The nanobody in this run covers one face of a bacterial molybdopterin synthase sulfur carrier subunit: a largely hydrophobic stretch of β-sheet, the C-terminal tail that extends from it, and a neighbouring loop and short helix carrying charged residues and a tryptophan. All structures and effects here are model predictions, and none has been tested experimentally.

Target: MPQVTVALPSLLAGIVGGARTLAIEADTLAGALGELVRRYPALKVHLFDESGAFRQHVLCFHNEESTRWLGSLDRPLAAGDAITIMQAVSGGA

Starting nanobody: QVQLVETGGGLVQAGGSLRLSCAASGNISDFIFMGWYRQAPGKQRELVAAITRGGKTRYADSVQGRFTISRDNAKNAVYLQMNSLTPEDTAVYFCNADELIDRDDLIIYIYWGQGTQVTVSS

Structure prediction before any mutation:
Amino acid sequence: MPQVTVALPSLLAGIVGGARTLAIEADTLAGALGELVRRYPALKVHLFDESGAFRQHVLCFHNEESTRWLGSLDRPLAAGDAITIMQAVSGGA
Amino acid sequence: QVQLVETGGGLVQAGGSLRLSCAASGNISDFIFMGWYRQAPGKQRELVAAITRGGKTRYADSVQGRFTISRDNAKNAVYLQMNSLTPEDTAVYFCNADELIDRDDLIIYIYWGQGTQVTVSS
Repeated sequence: MPQVTVALPSLLAGIVGGARTLAIEADTLAGALGELVRRYPALKVHLFDESGAFRQHVLCFHNEESTRWLGSLDRPLAAGDAITIMQAVSGGA
Repeated sequence: QVQLVETGGGLVQAGGSLRLSCAASGNISDFIFMGWYRQAPGKQRELVAAITRGGKTRYADSVQGRFTISRDNAKNAVYLQMNSLTPEDTAVYFCNADELIDRDDLIIYIYWGQGTQVTVSS
């Protein structure tokens, strides 16, 4: 399984012991997010709503691509890929 | 502060073309993501096309091959060329952009335009 990095916003870093970047091995983006939540269950409620979708204020990028434009999170990972969790502030409603 | 304004919507017959423009105002240095979404009556807003800072593009399956997104960083603008339009493309089209405002804390501002109506008659 390829090793990728997961970057977390500072507000969530406390849940993972202060680390801003984690190394995760997974074959797909969905697998990496599942492994992240398996290791740190408290992250689940901060990242996902009750339906399993990302919360409105949470963005996830695979390299440059936002998950908002992906049809499926089953996309394959390559070694050295970056997953970046960001927090959104709405500029309007 | 950034304002996004869409233009170019209107009424067109099936098979026709339209070009949407979205102009961003203000001092913008780090739009990492820009895109077009649409919302038809009674439906949820859906992604139509997106473009990254590096120029990588993504399209919804329903518009692939007919629509082209492009951006002009010098004009702070993004465009959607829509060809071979069908009545199913009728919707309000919204411009969207993400500005990375805090690289250390990974914070993004999300901007939406007011929308422009596109109506395709049969």

Numbering is sequential along each chain, not an antibody scheme. At the start, the binder's CDR3 pairs backbone to backbone with target Gln87, Val89 and Gly91, while CDR1, CDR2 and the framework cover the region from target Phe61 to Trp69. Each step mutates the parent, the best binder so far.

The first step is Arg58→Val/Asp105→Val/Leu106→Tyr. Arg58, in CDR2, forms a salt bridge with target Glu65 and rests on Trp69. In CDR3, Asp105 hydrogen-bonds to target Ser10, and Leu106 nestles among target Ala7, Leu8, Pro9, Thr84 and Met86. In terms of predicted binding, the variant is far inferior to the parent and is dropped. It has no reliably modelled position on the target. Lost polar contacts or an oversized ring could be responsible, but the mutations cannot be separated.

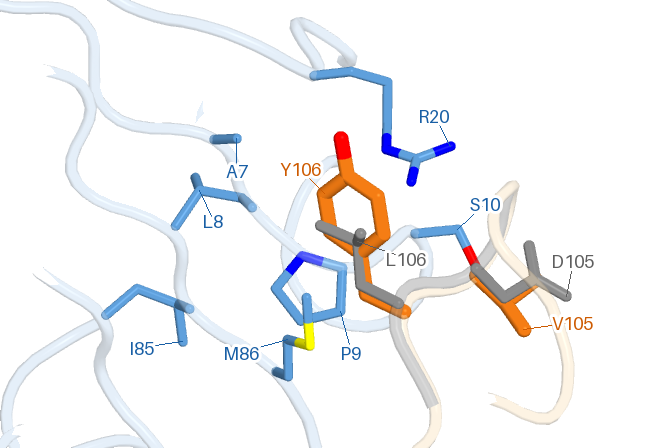
Leu106→Tyr and Asp105→Val near target Pro9, Ser10 and Met86, with old side chains gray, new ones orange and target residues blue. Dashes in these pictures mark polar contacts in a single prediction; the description keeps to bonds found in a majority of the models.

Ile110→Ser changes a CDR3 residue that lies against target Leu59 and Ala88, its backbone bonded to Val89 and Gly91. I'd call it a heavy loser for predicted binding, and the parent stays. The complex becomes too uncertain to read. A small hydroxyl side chain probably cannot cover this hydrophobic patch.

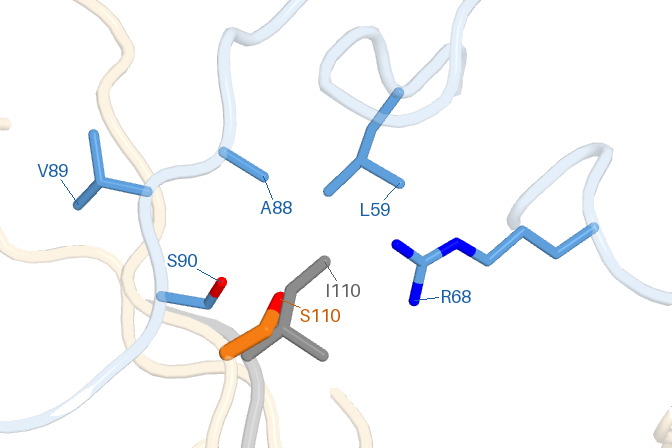
Ile110→Ser with target Leu59, Ala88 and Val89.

Leu106→Asp puts a carboxylate in place of the leucine held between target Pro9, Thr84 and Met86. The expected effect on affinity is strongly detrimental, so it is discarded. No dependable binding mode emerges, presumably because a charge is costly to bury among nonpolar groups.

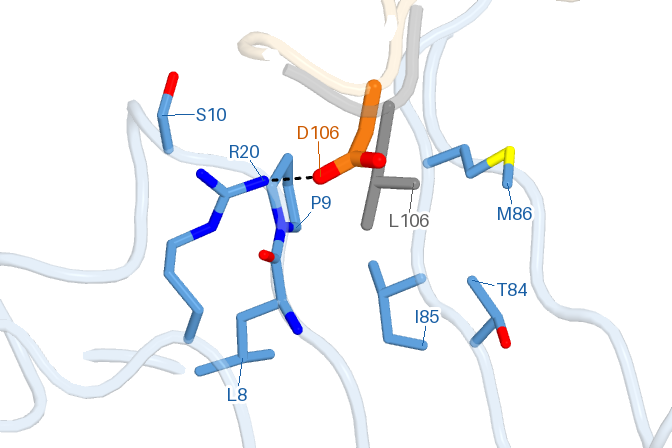
Leu106→Asp with target Pro9, Arg20, Thr84 and Met86.

Next comes Phe33→Leu/Leu100→Ser/Ile110→Leu. Phe33, in CDR1, touches target Ser66 and Trp69; Leu100, in CDR3, only grazes target Met86; Ile110 spans target Leu59 and Ala88. With these mutations, modelled binding appears diminished, and the parent is kept. Leu33 meets target Phe61 and Trp69, Ser100 makes no lasting contact, and Leu110 keeps its backbone bonds but misses target Leu59. Binder Ile32 also leaves target Phe61 and Met86. Thinner hydrophobic coverage is a plausible cause.

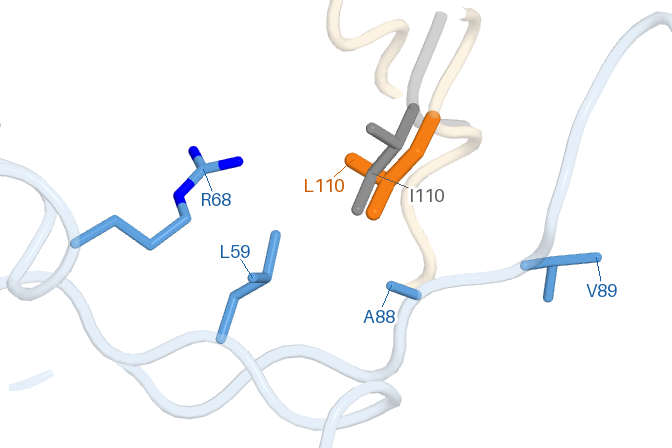
Ile110→Leu with target Leu59, Ala88 and Val89.

In Thr52→Ser/Tyr109→Arg, the CDR2 threonine hydrogen-bonds to target Glu64 and the CDR3 tyrosine leans on target Val89. Next to the parent, this variant is predicted to bind better, and it becomes the new parent. Ser52 has no steady partner, but Arg109 stretches along target Val89, Ser90 and Gly91, and binder Tyr37 gains a hydrogen bond to target Trp69. A long, flexible side chain may suit the tail, though neither mutation is isolated.

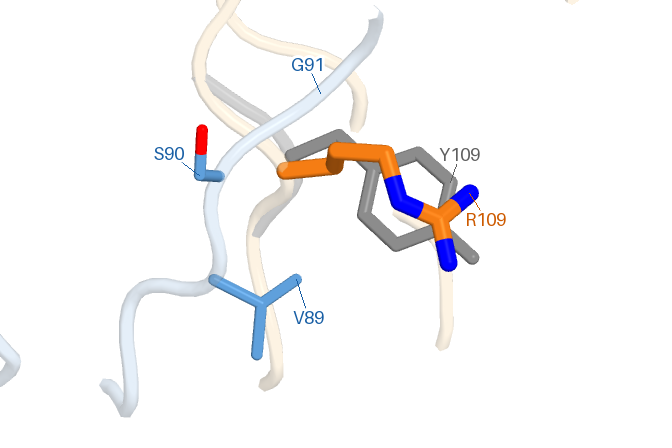
Tyr109→Arg with target Val89, Ser90 and Gly91.

Arg58→Gly removes a side chain that pairs with target Glu65, lies on Trp69 and hydrogen-bonds to its backbone, while sitting near the like charge of target Arg75. It presumably makes the binder inferior in computed binding and is not kept. Gly58 hardly reaches the tryptophan, although binder Lys56 picks up a salt bridge to target Glu65. Arginine's contacts seem worth more than any repulsion costs.

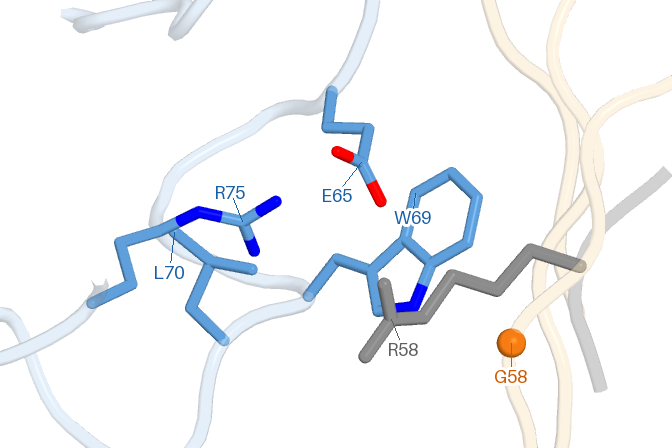
Arg58→Gly with target Glu65, Trp69, Leu70 and Arg75.

Gly54→Arg adds a side chain at a CDR2 position with no regular target contact. I'd call it neutral for predicted binding, so the parent is unchanged. Arg54 forms a salt bridge with target Glu64, but such a pair, if exposed to water, may barely repay the cost of ordering the side chain.

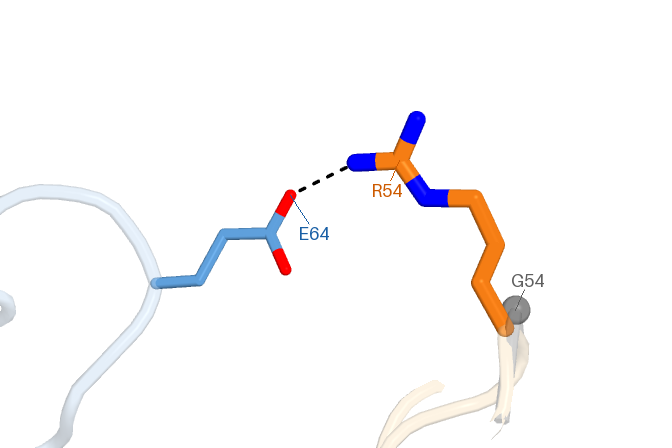
Gly54→Arg with target Glu64.

Leu106→Ile/Tyr111→Gly alters the leucine beside target Pro9 and Met86 and a CDR3 tyrosine lying over target Gly91 and Gly92. The predicted effect on affinity is severely detrimental, and both are dropped. The binder cannot be placed with confidence. Isoleucine's branching may fit poorly, or glycine may uncover the tail and loosen CDR3.

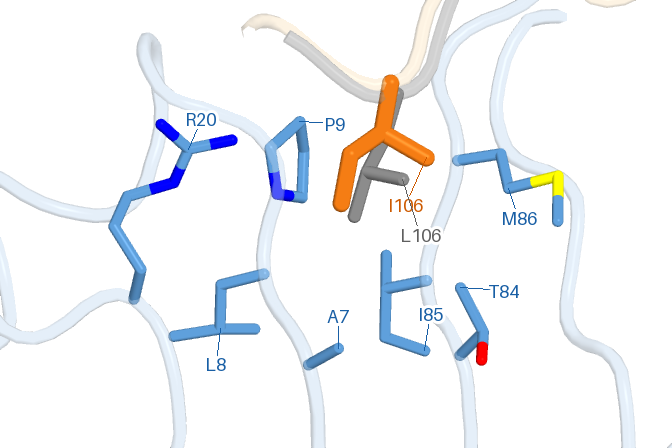
Leu106→Ile with target Ala7, Pro9, Thr84 and Met86.

Phe33→Leu/Ile110→Thr replaces the ring that now contacts target Phe61 and Trp69, and the isoleucine on target Leu59 and Ala88. In their presence, predicted binding is weaker, and the parent stands. Leu33 keeps the same partners, whereas Thr110 retains only its backbone bonds. As with serine, lost nonpolar contact at 110 is a likely contributor.

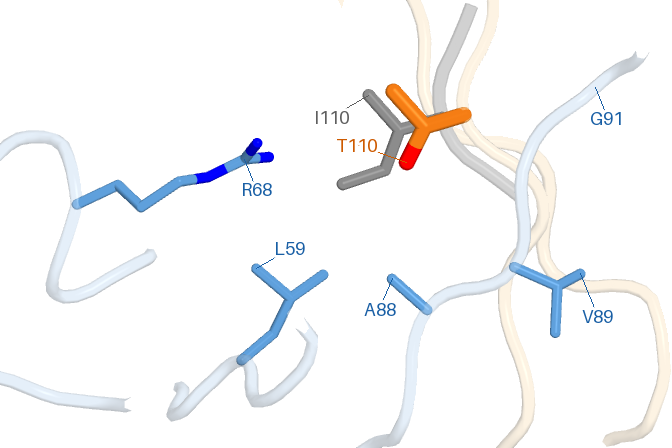
Ile110→Thr with target Leu59, Ala88, Val89 and Gly91.

Asp105→Gly/Tyr111→Glu changes the aspartate that holds target Ser10 by both side chain and backbone, and the tyrosine over target Gly91 and Gly92. The variant is expected to bind worse than the parent and is set aside. Gly105 keeps only the backbone bond, Glu111 finds no stable partner, and binder Ile110 slips off target Leu59. Weakening both ends of the CDR3 contact probably matters, in unknown proportions.

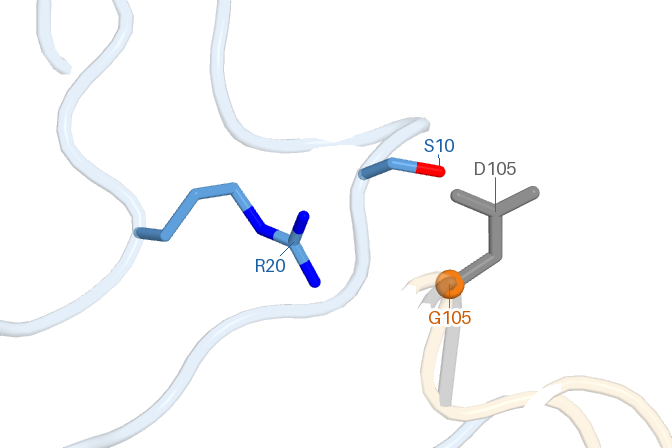
Asp105→Gly with target Ser10 and Arg20.

Leu106→Asp returns on the current parent, where leucine still fills the site lined by target Ala7, Leu8, Pro9, Thr84 and Met86. In terms of modelled binding, it is inferior and is not retained. This time the complex is interpretable: Asp106 forms a salt bridge with target Arg20 and still touches Pro9 and Met86, but loses Ala7, Leu8 and Thr84. The charge pair apparently cannot replace the hydrophobic fit.

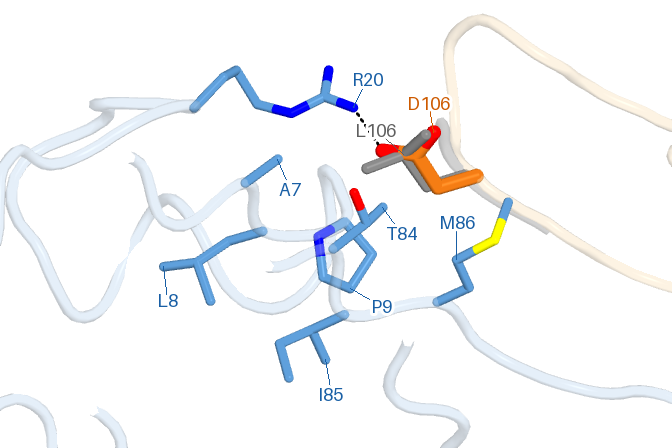
Leu106→Asp with target Pro9, Arg20, Thr84 and Met86.

Asp98→Ile replaces a CDR3 residue salt-bridged to target Arg68. I'd call it a loser for computed binding, and the parent stays. Ile98 reaches target Leu59, but binder Phe33 and Ile108 both lose target Phe61, even as binder Ile32 gains it. The new side chain may disturb its neighbours too much to make up for the salt bridge.

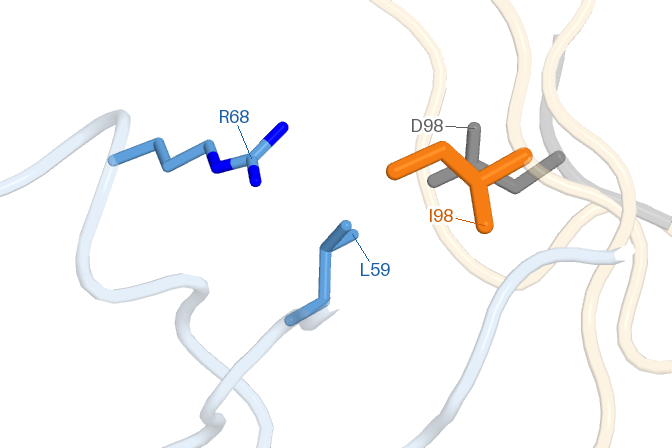
Asp98→Ile with target Leu59 and Arg68.

Arg109→Thr shortens the side chain running along target Val89, Ser90 and Gly91. The expected effect on affinity is detrimental, so arginine remains. Thr109 only brushes the tail, and binder Ile110 loses its backbone bonds to target Val89 and Gly91. Length at 109 probably helps hold the tail.

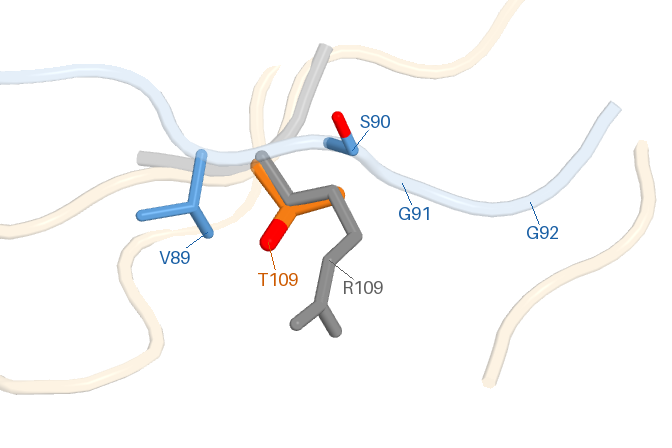
Arg109→Thr with target Val89, Ser90, Gly91 and Gly92.

Ala50→Thr/Asp104→Glu/Ile110→Thr involves a CDR2 alanine against target Trp69, a CDR3 aspartate with a backbone hydrogen bond to target Arg20, and the isoleucine on target Leu59 and Ala88. Modelled binding appears greatly diminished, and the set is dropped. Glu104 keeps its bond. Thr50 hydrogen-bonds to target Trp69, but binder Phe33 and Tyr37 lose that residue, and Thr110 again gives up its side-chain contacts. Crowding at the tryptophan may compound the loss at 110.

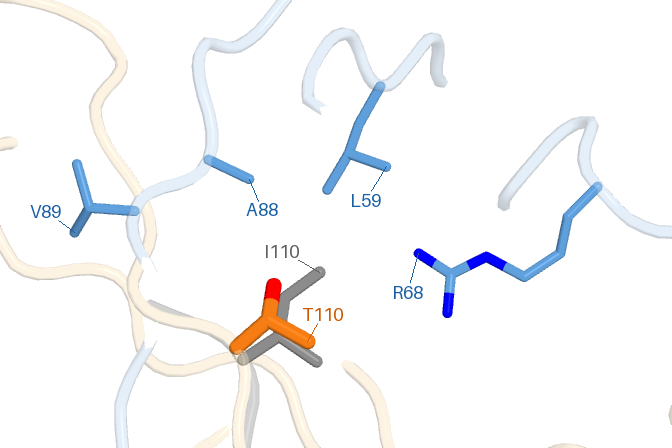
Ile110→Thr with target Leu59, Arg68, Ala88 and Val89.

Phe33→Thr/Gly54→Arg/Ile108→Val changes the ring on target Phe61 and Trp69, the contact-free glycine, and a CDR3 isoleucine against target Leu59, Phe61 and Met86. This variant is predicted to bind better than the parent and takes its place. Thr33 keeps both aromatic partners, Arg54 rests against target Glu64, and Val108 keeps its backbone pairing while giving up target Phe61. Binder Ile32 regains target Phe61 and Met86, and binder Ser52 meets target Glu64. Arg54 alone was neutral, so the smaller residues may let the surfaces settle together, though no single mutation can be credited.

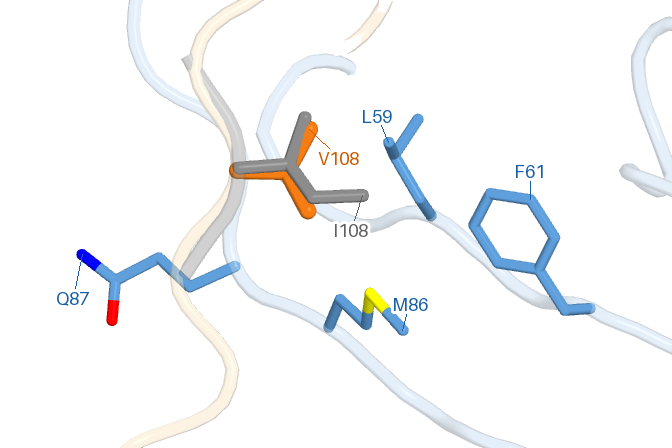
Ile108→Val with target Leu59, Phe61, Met86 and Gln87.

Asp98→Val again removes the salt bridge to target Arg68. In terms of predicted binding, it makes the binder superior and is carried forward. Val98 contacts target Leu59 and binder Val108 gains target Ala88, although binder Ile110 loses its backbone bonds to the tail and Arg109 leaves target Ser90. Valine may fit where the larger isoleucine did not, but the parent has also changed, and the contacts do not settle which difference matters.

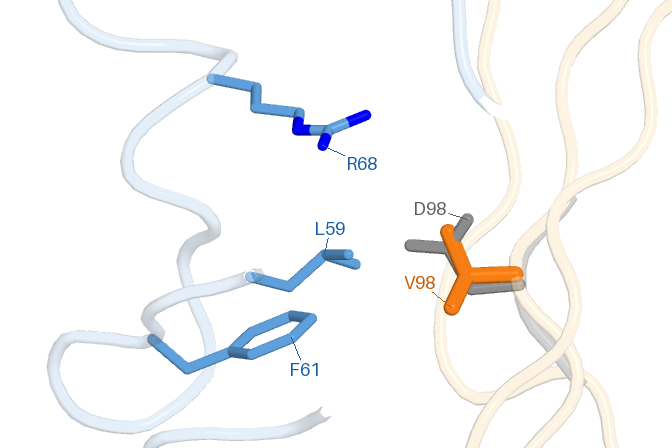
Asp98→Val with target Leu59, Phe61 and Arg68.

Ser52→Met replaces a serine that now hydrogen-bonds to target Glu64. I'd call it a loser for predicted binding, and it is not kept. Met52 touches target Glu64, Glu65 and Trp69 without that bond, while binder Lys56 loses both glutamates and binder Thr33 loses target Phe61. The added bulk probably displaces its neighbours.

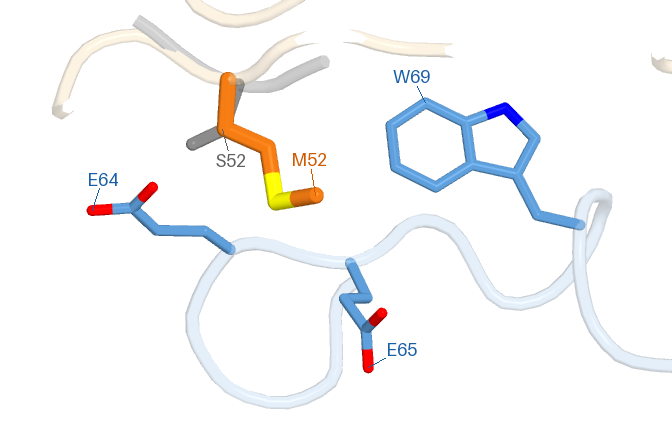
Ser52→Met with target Glu64, Glu65 and Trp69.

The best design overall carries Phe33→Thr/Thr52→Ser/Gly54→Arg/Asp98→Val/Ile108→Val/Tyr109→Arg. It is predicted to bind far better than the start, with a confidently modelled interface.

Final nanobody: QVQLVETGGGLVQAGGSLRLSCAASGNISDFITMGWYRQAPGKQRELVAAISRRGKTRYADSVQGRFTISRDNAKNAVYLQMNSLTPEDTAVYFCNAVELIDRDDLIVRIYWGQGTQVTVSS

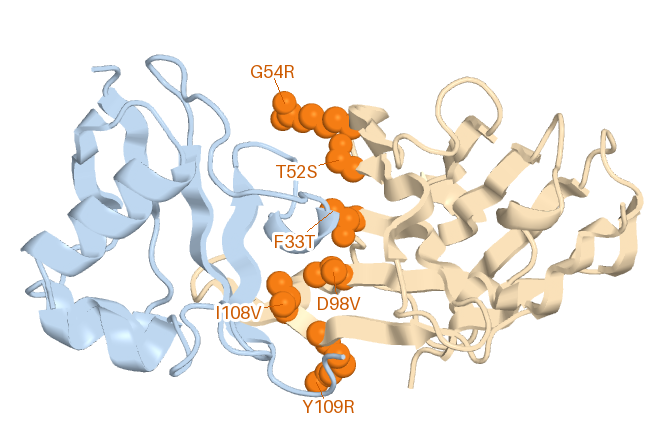
The final complex, with the target pale blue, the binder pale orange and side chains that differ from the start as orange spheres.

For this target, the predictions favor a CDR3 that pairs its backbone with target Gln87 and Val89 and covers the sheet with well-fitted aliphatic side chains. That means leucine at binder 106, beside target Pro9 and Met86, and isoleucine at 110, over target Leu59 and Ala88. Valines at 98 and 108 complete that patch, at least alongside Thr33, with binder Ile32 on target Phe61 and Met86. Along the tail, binder 109 does better as arginine than as threonine. Around target Glu64, Glu65 and Trp69, the predictions favor arginine at binder 58 and a small polar residue at 52.

They disfavor a charge at 106, small polar residues at 110 and bulk at 52. Changes at 50, 105 and 111 appear only in losing combinations, so the evidence for keeping alanine, aspartate and tyrosine there is weaker. A new salt bridge is not enough in itself: close hydrophobic fit appears to count for more on this surface.